The target is an ArsR family transcriptional regulator from Listeria grayi, possibly one domain of it.

Target sequence: MDNLSALSKKRLLTFFQALADPIRLDIFLCLLEEKQRRVTENKYHISKSTLSHHIKVLKNAKLIAVQKEGTTHIYSIHPDFKANRELLFTVLKGREETLYEE

Starting nanobody, numbered sequentially along the chain: QVQLVETGGGLVQAGGSLRLSCATSGFDFYFYLLGWYRQAPGKERELVASILGDGSTKYADSVKGRFTISRDNAKNTISLEMNSLKPDDTAVYYCNIRSLAFPGTQNWGQGTQVTVSS

Here is the predicted structure of the unmutated complex.
């Protein structure tokens, strides 16, 4: 608890490194807006093994959680993400300028 | 698809007040830009007020100090309190919700007429 600032920096780097990929970012943002609960390689035109790698990176960074529902994997935002929600908001707010441009 | 329904418009005398409300289909507003726009006949639609997930707001210069935007996450509503209304405020007012995550994604209501007579 007293090391919250140092832990936050390491956690932030982990989150940013995990999201530094166009596919992983899209997966995460889609889950964040509850636009999907399943993720398939077909959407991204990649192999199943490449998708599995992306999912593993997101899981290990504690950005997403995976549950089995029958034979299907269902994805959701990791419970620990809420503590870092404000930082992601700050980043996404920076894109606000582009919303008012054409 | 998110559905937006505006209410609270009508005819009011100059100096009067109205409160517009926009009912949404219910979701977490945190990563969205929420706003009220208006369009008078023959004019382009313009931003009136907007509010972000952190509570920060933006207002058109012509309405500053007179209009207040707010949101109620529990009721899934976005509101515009309009005071000291002027004939120049006459327009159709639209509710808008725009994703910060996917900026091309936005939703418009059908609009509500506000008419301010002198």
């Amino acid at each position: 608890m007293d090391n919250l600032s140092a832990l936050s920096k390491k956690r932030l780097l982990t989150f940013f490194q995990a999201l530094a990929d166009p596919i992983r970012l899209d997966i995460f943002l889609c889950l964040l807006e509850e636009k999907q609960r399943r993720v398939t390689e077909n959407k991204y035109h990649i192999s199943k093994s490449t998708l599995s790698h992306h999912i593993k990176v997101l899981k290990n960074a504690k950005l997403i959680a995976v549950q089995k529902e029958g034979t299907t994997h269902i994805y959701s935002i990791h419970p620990d993400f809420k503590a870092n929600r404000e930082l992601l908001f700050t980043v996404l707010k920076g894109r606000e300028e582009t919303l008012y441009e054409e | 698809q998110v559905q937006l329904v505006e209410t609270g418009g009508g005819l009011v005398q100059a100096g009067g007040s109205l409160r517009l409300s926009c009912a949404t289909s219910g979701f977490d507003f945190y990563f969205y830009l929420l706003g009220w726009y208006r369009q008078a006949p023959g004019k382009e639609r313009e931003l009136v007020a907007s509010i972000l997930g952190d509570g920060s707001t933006k207002y058109a210069d012509s309405v500053k100090g007179r209009f207040t935007i707010s949101r109620d996450n529990a009721k899934n509503t976005i509101s515009l309190e309009m005071n000291s209304l002027k004939p120049d405020d006459t327009a159709v007012y639209y509710c808008n919700i725009r994703s910060l995550a996917f900026p091309g994604t936005q939703n418009w209501g059908q609009g509500t007429q506000v008419t301010v007579s002198s």

All structures and binding outcomes here are computed predictions, not measurements.

Problem. How does the starting binder fare with F31->I + D54->M + A101->Y?

Solution. Predicted affinity decreases sharply, and no reliable pose emerges. In CDR1, F31 had rested against target L32, R85, L88, F89 and L92, while CDR2's D54 paired with target K93. Losing that ring or charge may hurt, as may crowding at CDR3's 101.

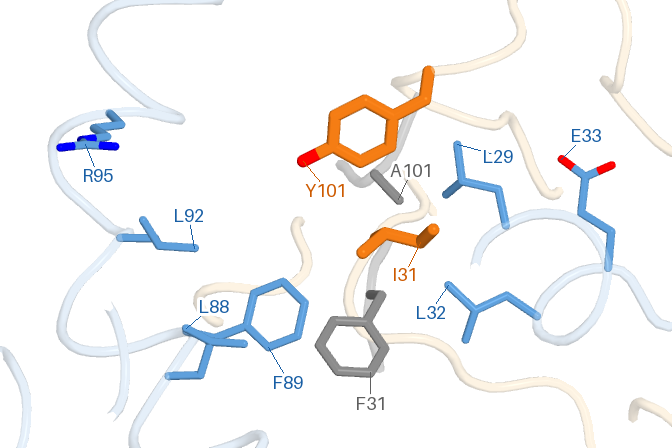
F31->I + A101->Y near target L29, L32 and F89, with old side chains gray, new ones orange and target residues blue. Only one of the repeated predictions is pictured each time, with dashes for its possible hydrogen bonds; the discussion ignores those that don't recur across predictions.

Problem. What does Y32->N do in CDR1?

Solution. It is inferior by the score, and its placement is uncertain. Tyrosine hydrogen-bonded to target E33; asparagine is polar too, but probably too short to substitute.

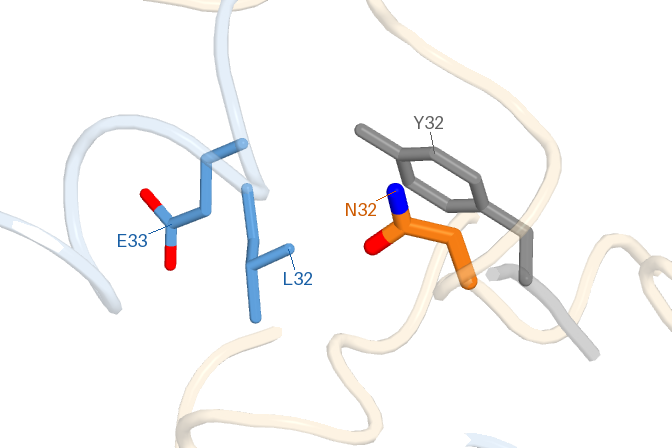
Y32->N beside target L32 and E33.

Problem. What follows from Y32->F + L52->Y + A101->I?

Solution. Predicted affinity increases, making this the running best. F32 trades a hydrogen bond for packing against target E33. In CDR2, Y52 retains target F89 and K93 and adds packing and a hydrogen bond with E96. I101 extends alanine's reach from target L29 to L32 and E33. CDR1 gains backbone bonds to target E33 and K35, though contacts with target L99 and Y100 are shed. The edits share the credit.

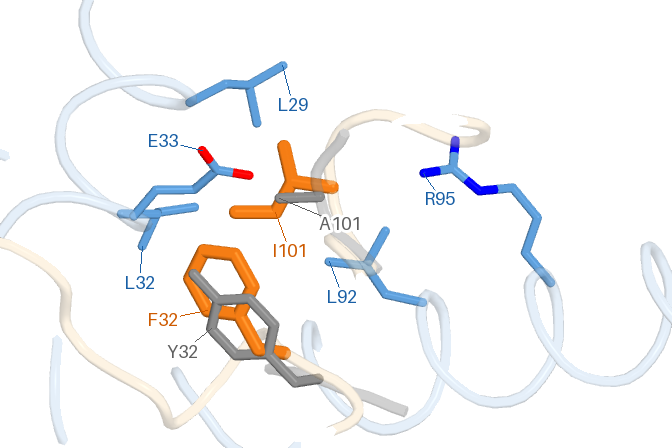
A101->I + Y32->F near target L29, L32 and E33.

Problem. How does G26->T + S56->T + G104->P compare?

Solution. It is far inferior by the score, with no dependable pose. G26 made a backbone bond to target K35, S56 hydrogen-bonded to target K93, and G104 had no stable contact. Replacing two glycines may restrict the loops.

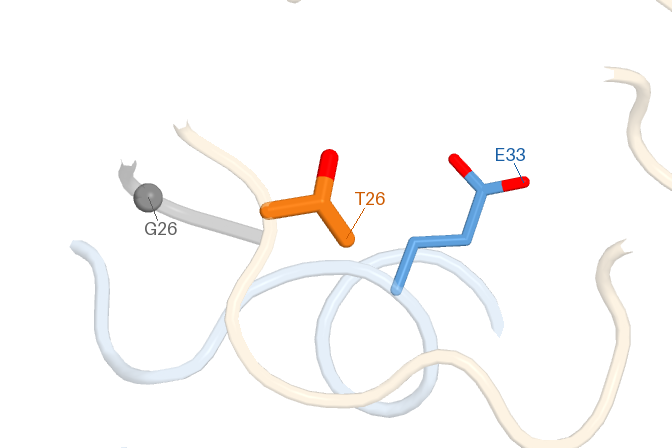
G26->T overlaid on the earlier pose, near target E33.

Problem. What comes of F31->Y + F32->H + F102->M?

Solution. Predicted affinity decreases. Y31 preserves its packing and adds a hydrogen bond to the backbone of target R85. However, H32 loses target E33, M102 loses target L29 and E33, and two CDR1 backbone bonds vanish. These losses plausibly outweigh the gain.

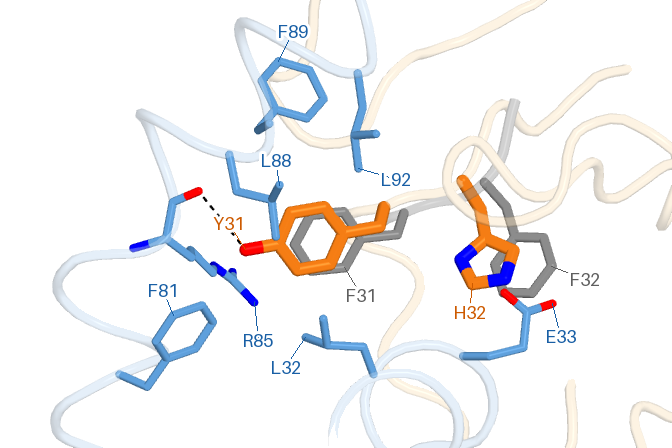
F31->Y + F32->H near target E33, R85 and F89.

Problem. What is the effect of D54->V?

Solution. This step brings a large decrease in predicted affinity, leaving the pose unresolved. Aspartate lay against target F89 and formed a salt bridge with K93. Valine cannot pair with lysine, which suggests the charge matters.

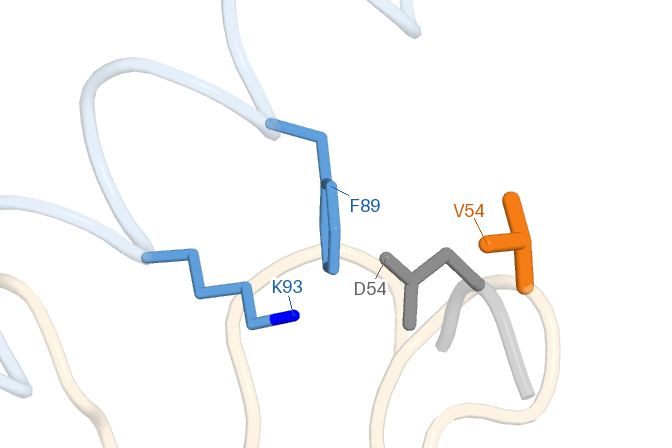
D54->V overlaid on the earlier pose, near target F89 and K93.

Problem. Where does Y52->D + P103->D leave the binder?

Solution. It is much inferior by the score and lacks a credible pose. Y52 covered target F89, K93 and E96, and P103 met target R95. Aspartates offer little packing surface, and D52 might repel target E96.

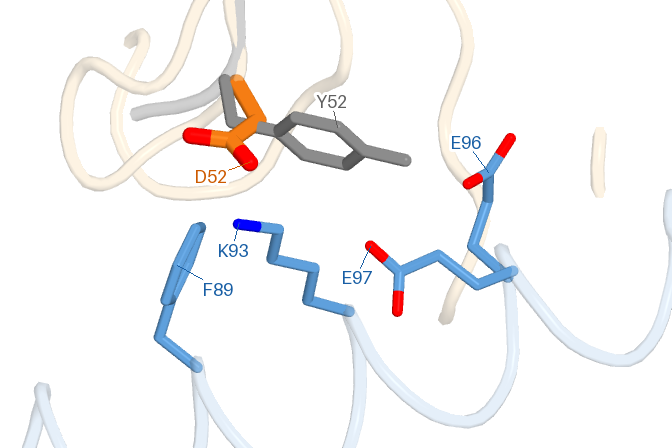
Y52->D overlaid on the earlier pose, near target F89, K93 and E96.

Problem. How does Y30->F + F102->V + G104->I fare?

Solution. Predicted affinity decreases, and the binder cannot be placed reliably. Y30 leaned on target R85 and F89, and F102 on target L29 and E33. The missing hydroxyl, the smaller valine or a stiffer CDR3 could each contribute.

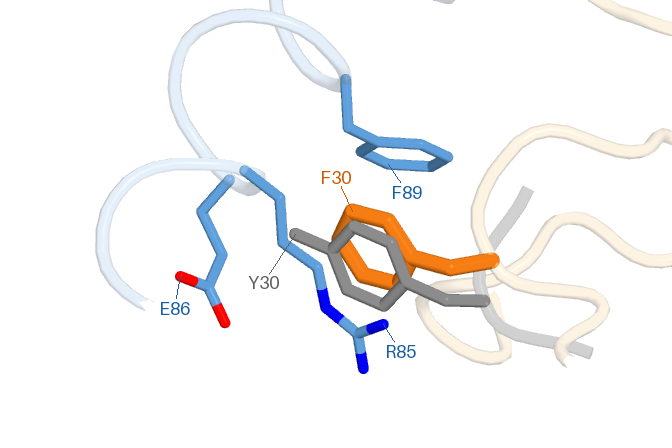
Y30->F near target R85, E86 and F89.

Problem. What happens with F27->L + D28->E in CDR1?

Solution. The pair is superior by the score and becomes the running best. L27 only grazes target E33 and E34, where phenylalanine packed, but E28 now packs there. It keeps aspartate's backbone bond to target E33 and salt bridge to R85, and also reaches K82. Framework N76 gains a hydrogen bond to target K35. Glutamate's extra length is a plausible cause, though untested alone.

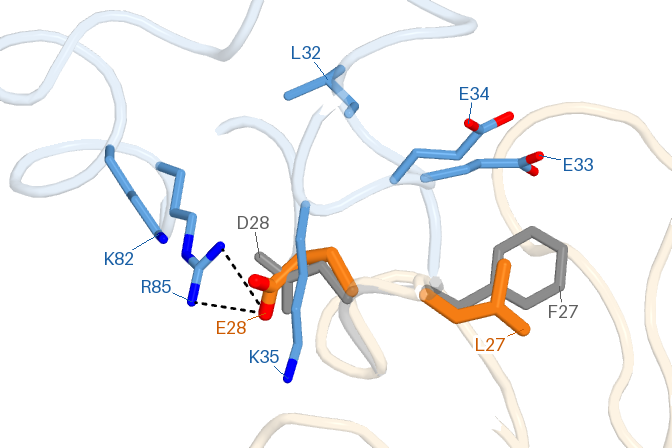
D28->E + F27->L near target E33, E34, K82 and R85.

Problem. What does Y30->L + L100->F do?

Solution. Predicted affinity decreases greatly, with no trustworthy pose. Y30 loses the ring that met target R85 and F89. CDR3's L100 fitted against target F89 and E96, where phenylalanine may be too bulky.

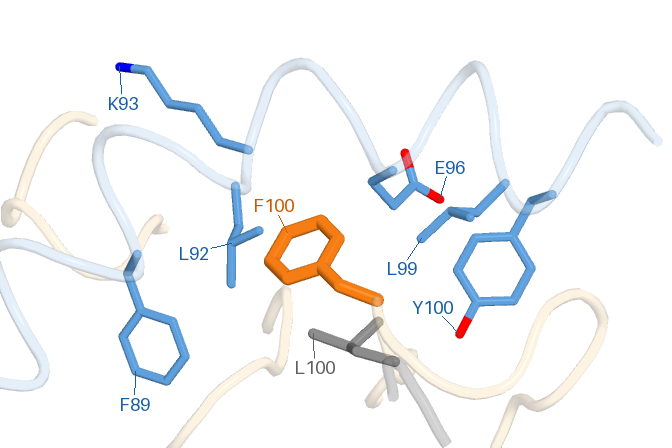
L100->F near target F89, L92 and E96.

Problem. How does S99->F + L100->E in CDR3 compare?

Solution. By the score it is far inferior, and its pose is undetermined. Phenylalanine cannot supply serine's hydrogen bond to target E33, and glutamate would put a negative charge beside target F89 and E96. Either could be costly.

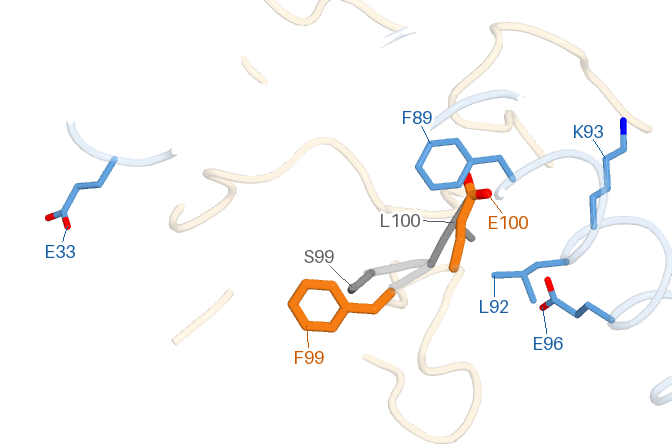
L100->E + S99->F near target E33, F89 and E96.

Problem. What follows from Y30->S?

Solution. Predicted affinity decreases. Serine merely brushes target F89 and no longer packs against R85. Since it still has a hydroxyl, the missing ring is the likely cause.

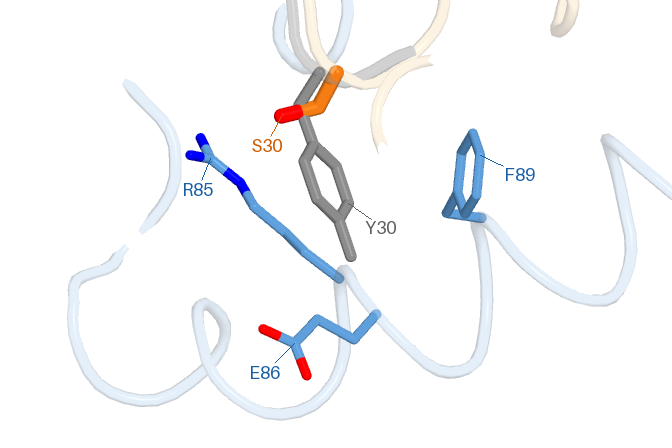
Y30->S near target R85, E86 and F89.

Problem. What comes of G53->I in CDR2?

Solution. The variant is greatly inferior by the score, without a convincing pose. Glycine made only glancing contact with target F89, so isoleucine may lack room or distort the loop.

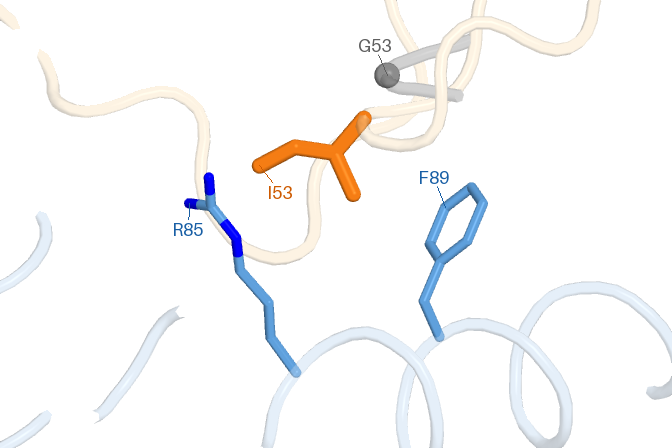
G53->I near target R85 and F89.

Problem. What is the effect of F102->Y in CDR3?

Solution. Predicted affinity decreases steeply, and no clear pose remains. The ring sat against target L29, C30 and E33. Only a hydroxyl is added, suggesting a snug site with little tolerance for a polar tip.

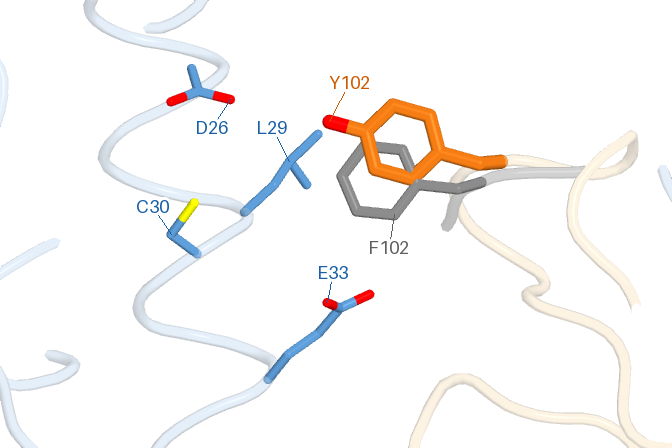
F102->Y near target D26, L29, C30 and E33.

Problem. How does P103->L fare in CDR3?

Solution. It is inferior by the score. Both residues pack against target R95 and L99, so the contacts do not explain this. Proline's rigidity may help shape the loop.

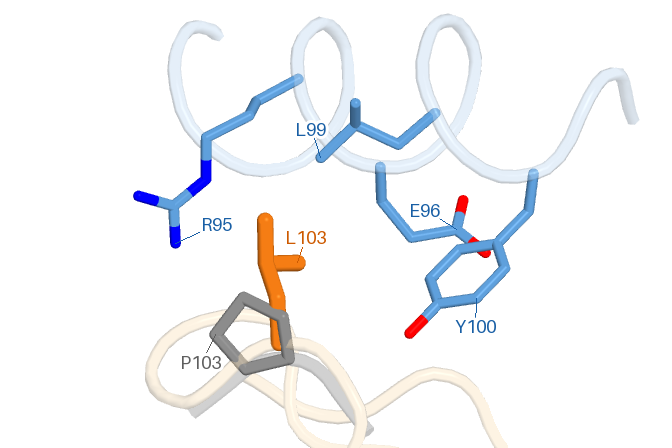
P103->L near target R95 and L99.

Problem. What happens with G26->L + F31->L?

Solution. A large decrease in predicted affinity follows, and placement is unreliable. Leucine may disturb the backbone bond from G26 to target K35, or cover less of the target patch around L88, F89 and L92 than F31 did.

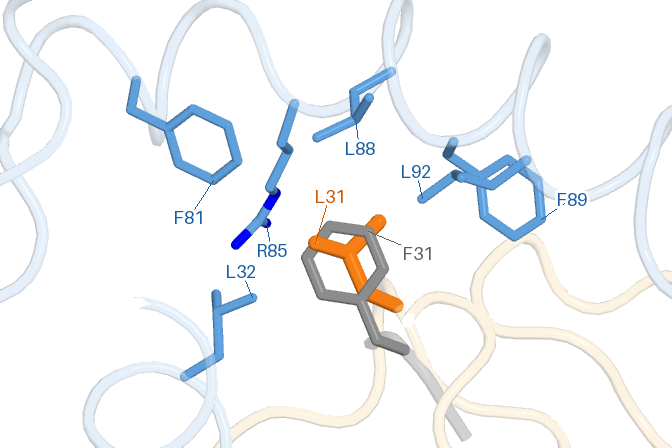
F31->L near target L32, L88, F89 and L92.

Problem. What does F32->Y do to the running best?

Solution. Predicted affinity decreases. Tyrosine packs against target E33 as phenylalanine did, without regaining its original hydrogen bond. This reversal isolates a preference for phenylalanine, perhaps because an unpaired hydroxyl is costly here.

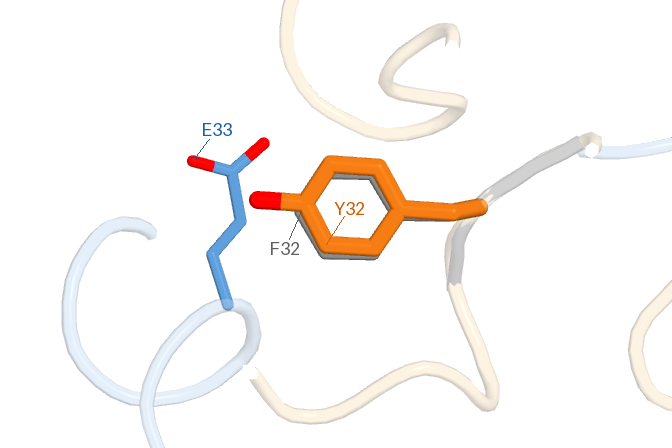
F32->Y beside target E33.

Problem. Where does L27->Y + L100->P leave the binder?

Solution. It ends up far inferior by the score, with no settled pose. L27 only skimmed target E33, E34 and K35. L100 packed against target F89 and E96 and made a backbone bond to R95, an arrangement proline could disrupt, though Y27 may also contribute.

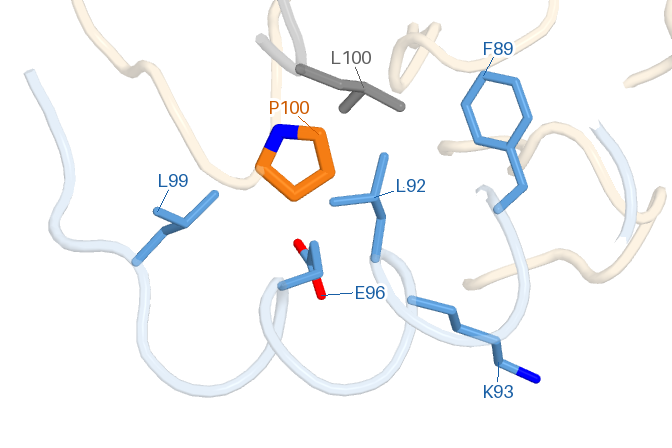
L100->P near target F89, L92 and E96.

Problem. What follows from L33->H in CDR1?

Solution. Predicted affinity increases, and the edit is kept. Histidine packs against target E96, which leucine scarcely reached, and its polar ring probably suits that acid better. Binder Y37 and K58 gain hydrogen bonds to target E102, while CDR3 gives up contacts with target L99 and Y100.

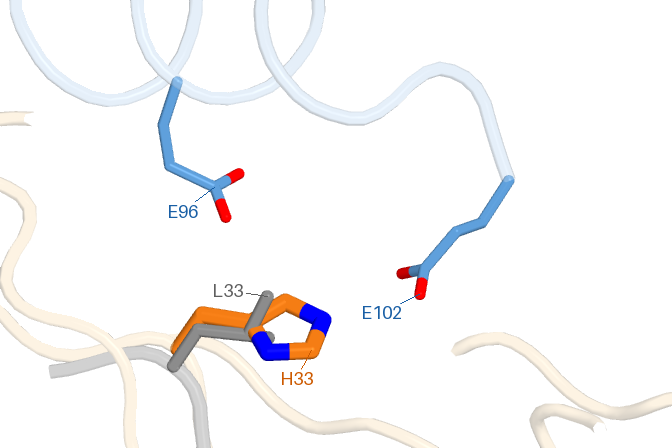
L33->H near target E96 and E102.

The overall best carries F27->L + D28->E + Y32->F + L33->H + L52->Y + A101->I. It is far superior to the start by the score, with a confidently predicted interface.

Final sequence: QVQLVETGGGLVQAGGSLRLSCATSGLEFYFFHLGWYRQAPGKERELVASIYGDGSTKYADSVKGRFTISRDNAKNTISLEMNSLKPDDTAVYYCNIRSLIFPGTQNWGQGTQVTVSS

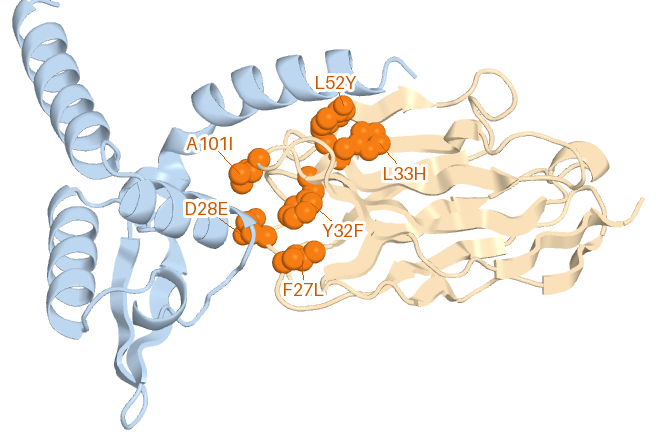
The final complex, with the target pale blue, the binder pale orange and changed side chains as orange spheres.

The predictions favor a nonpolar center on this target. Binder Y30, F31, Y52 and L100 surround target F89, while I101 and F102 cover target L29 and E33. Rings are favored at 30, 31 and 52, phenylalanine at 32 and 102, and aliphatic side chains at 100 and 101, although 31, 52, 100 and 101 were only changed alongside other positions.

Around that center, they favor complementary polar groups: binder E28 for target K82 and R85, D54 for target K93, S99 for target E33, and H33, Y52 and R98 for target E96. Binder G26 and E28 add backbone bonds to target K35 and E33.

The predictions argue against adding hydroxyls at binder 32 or 102, shrinking Y30 to serine, replacing D54 with a nonpolar residue, and putting bulky aliphatic side chains in place of G53 or P103.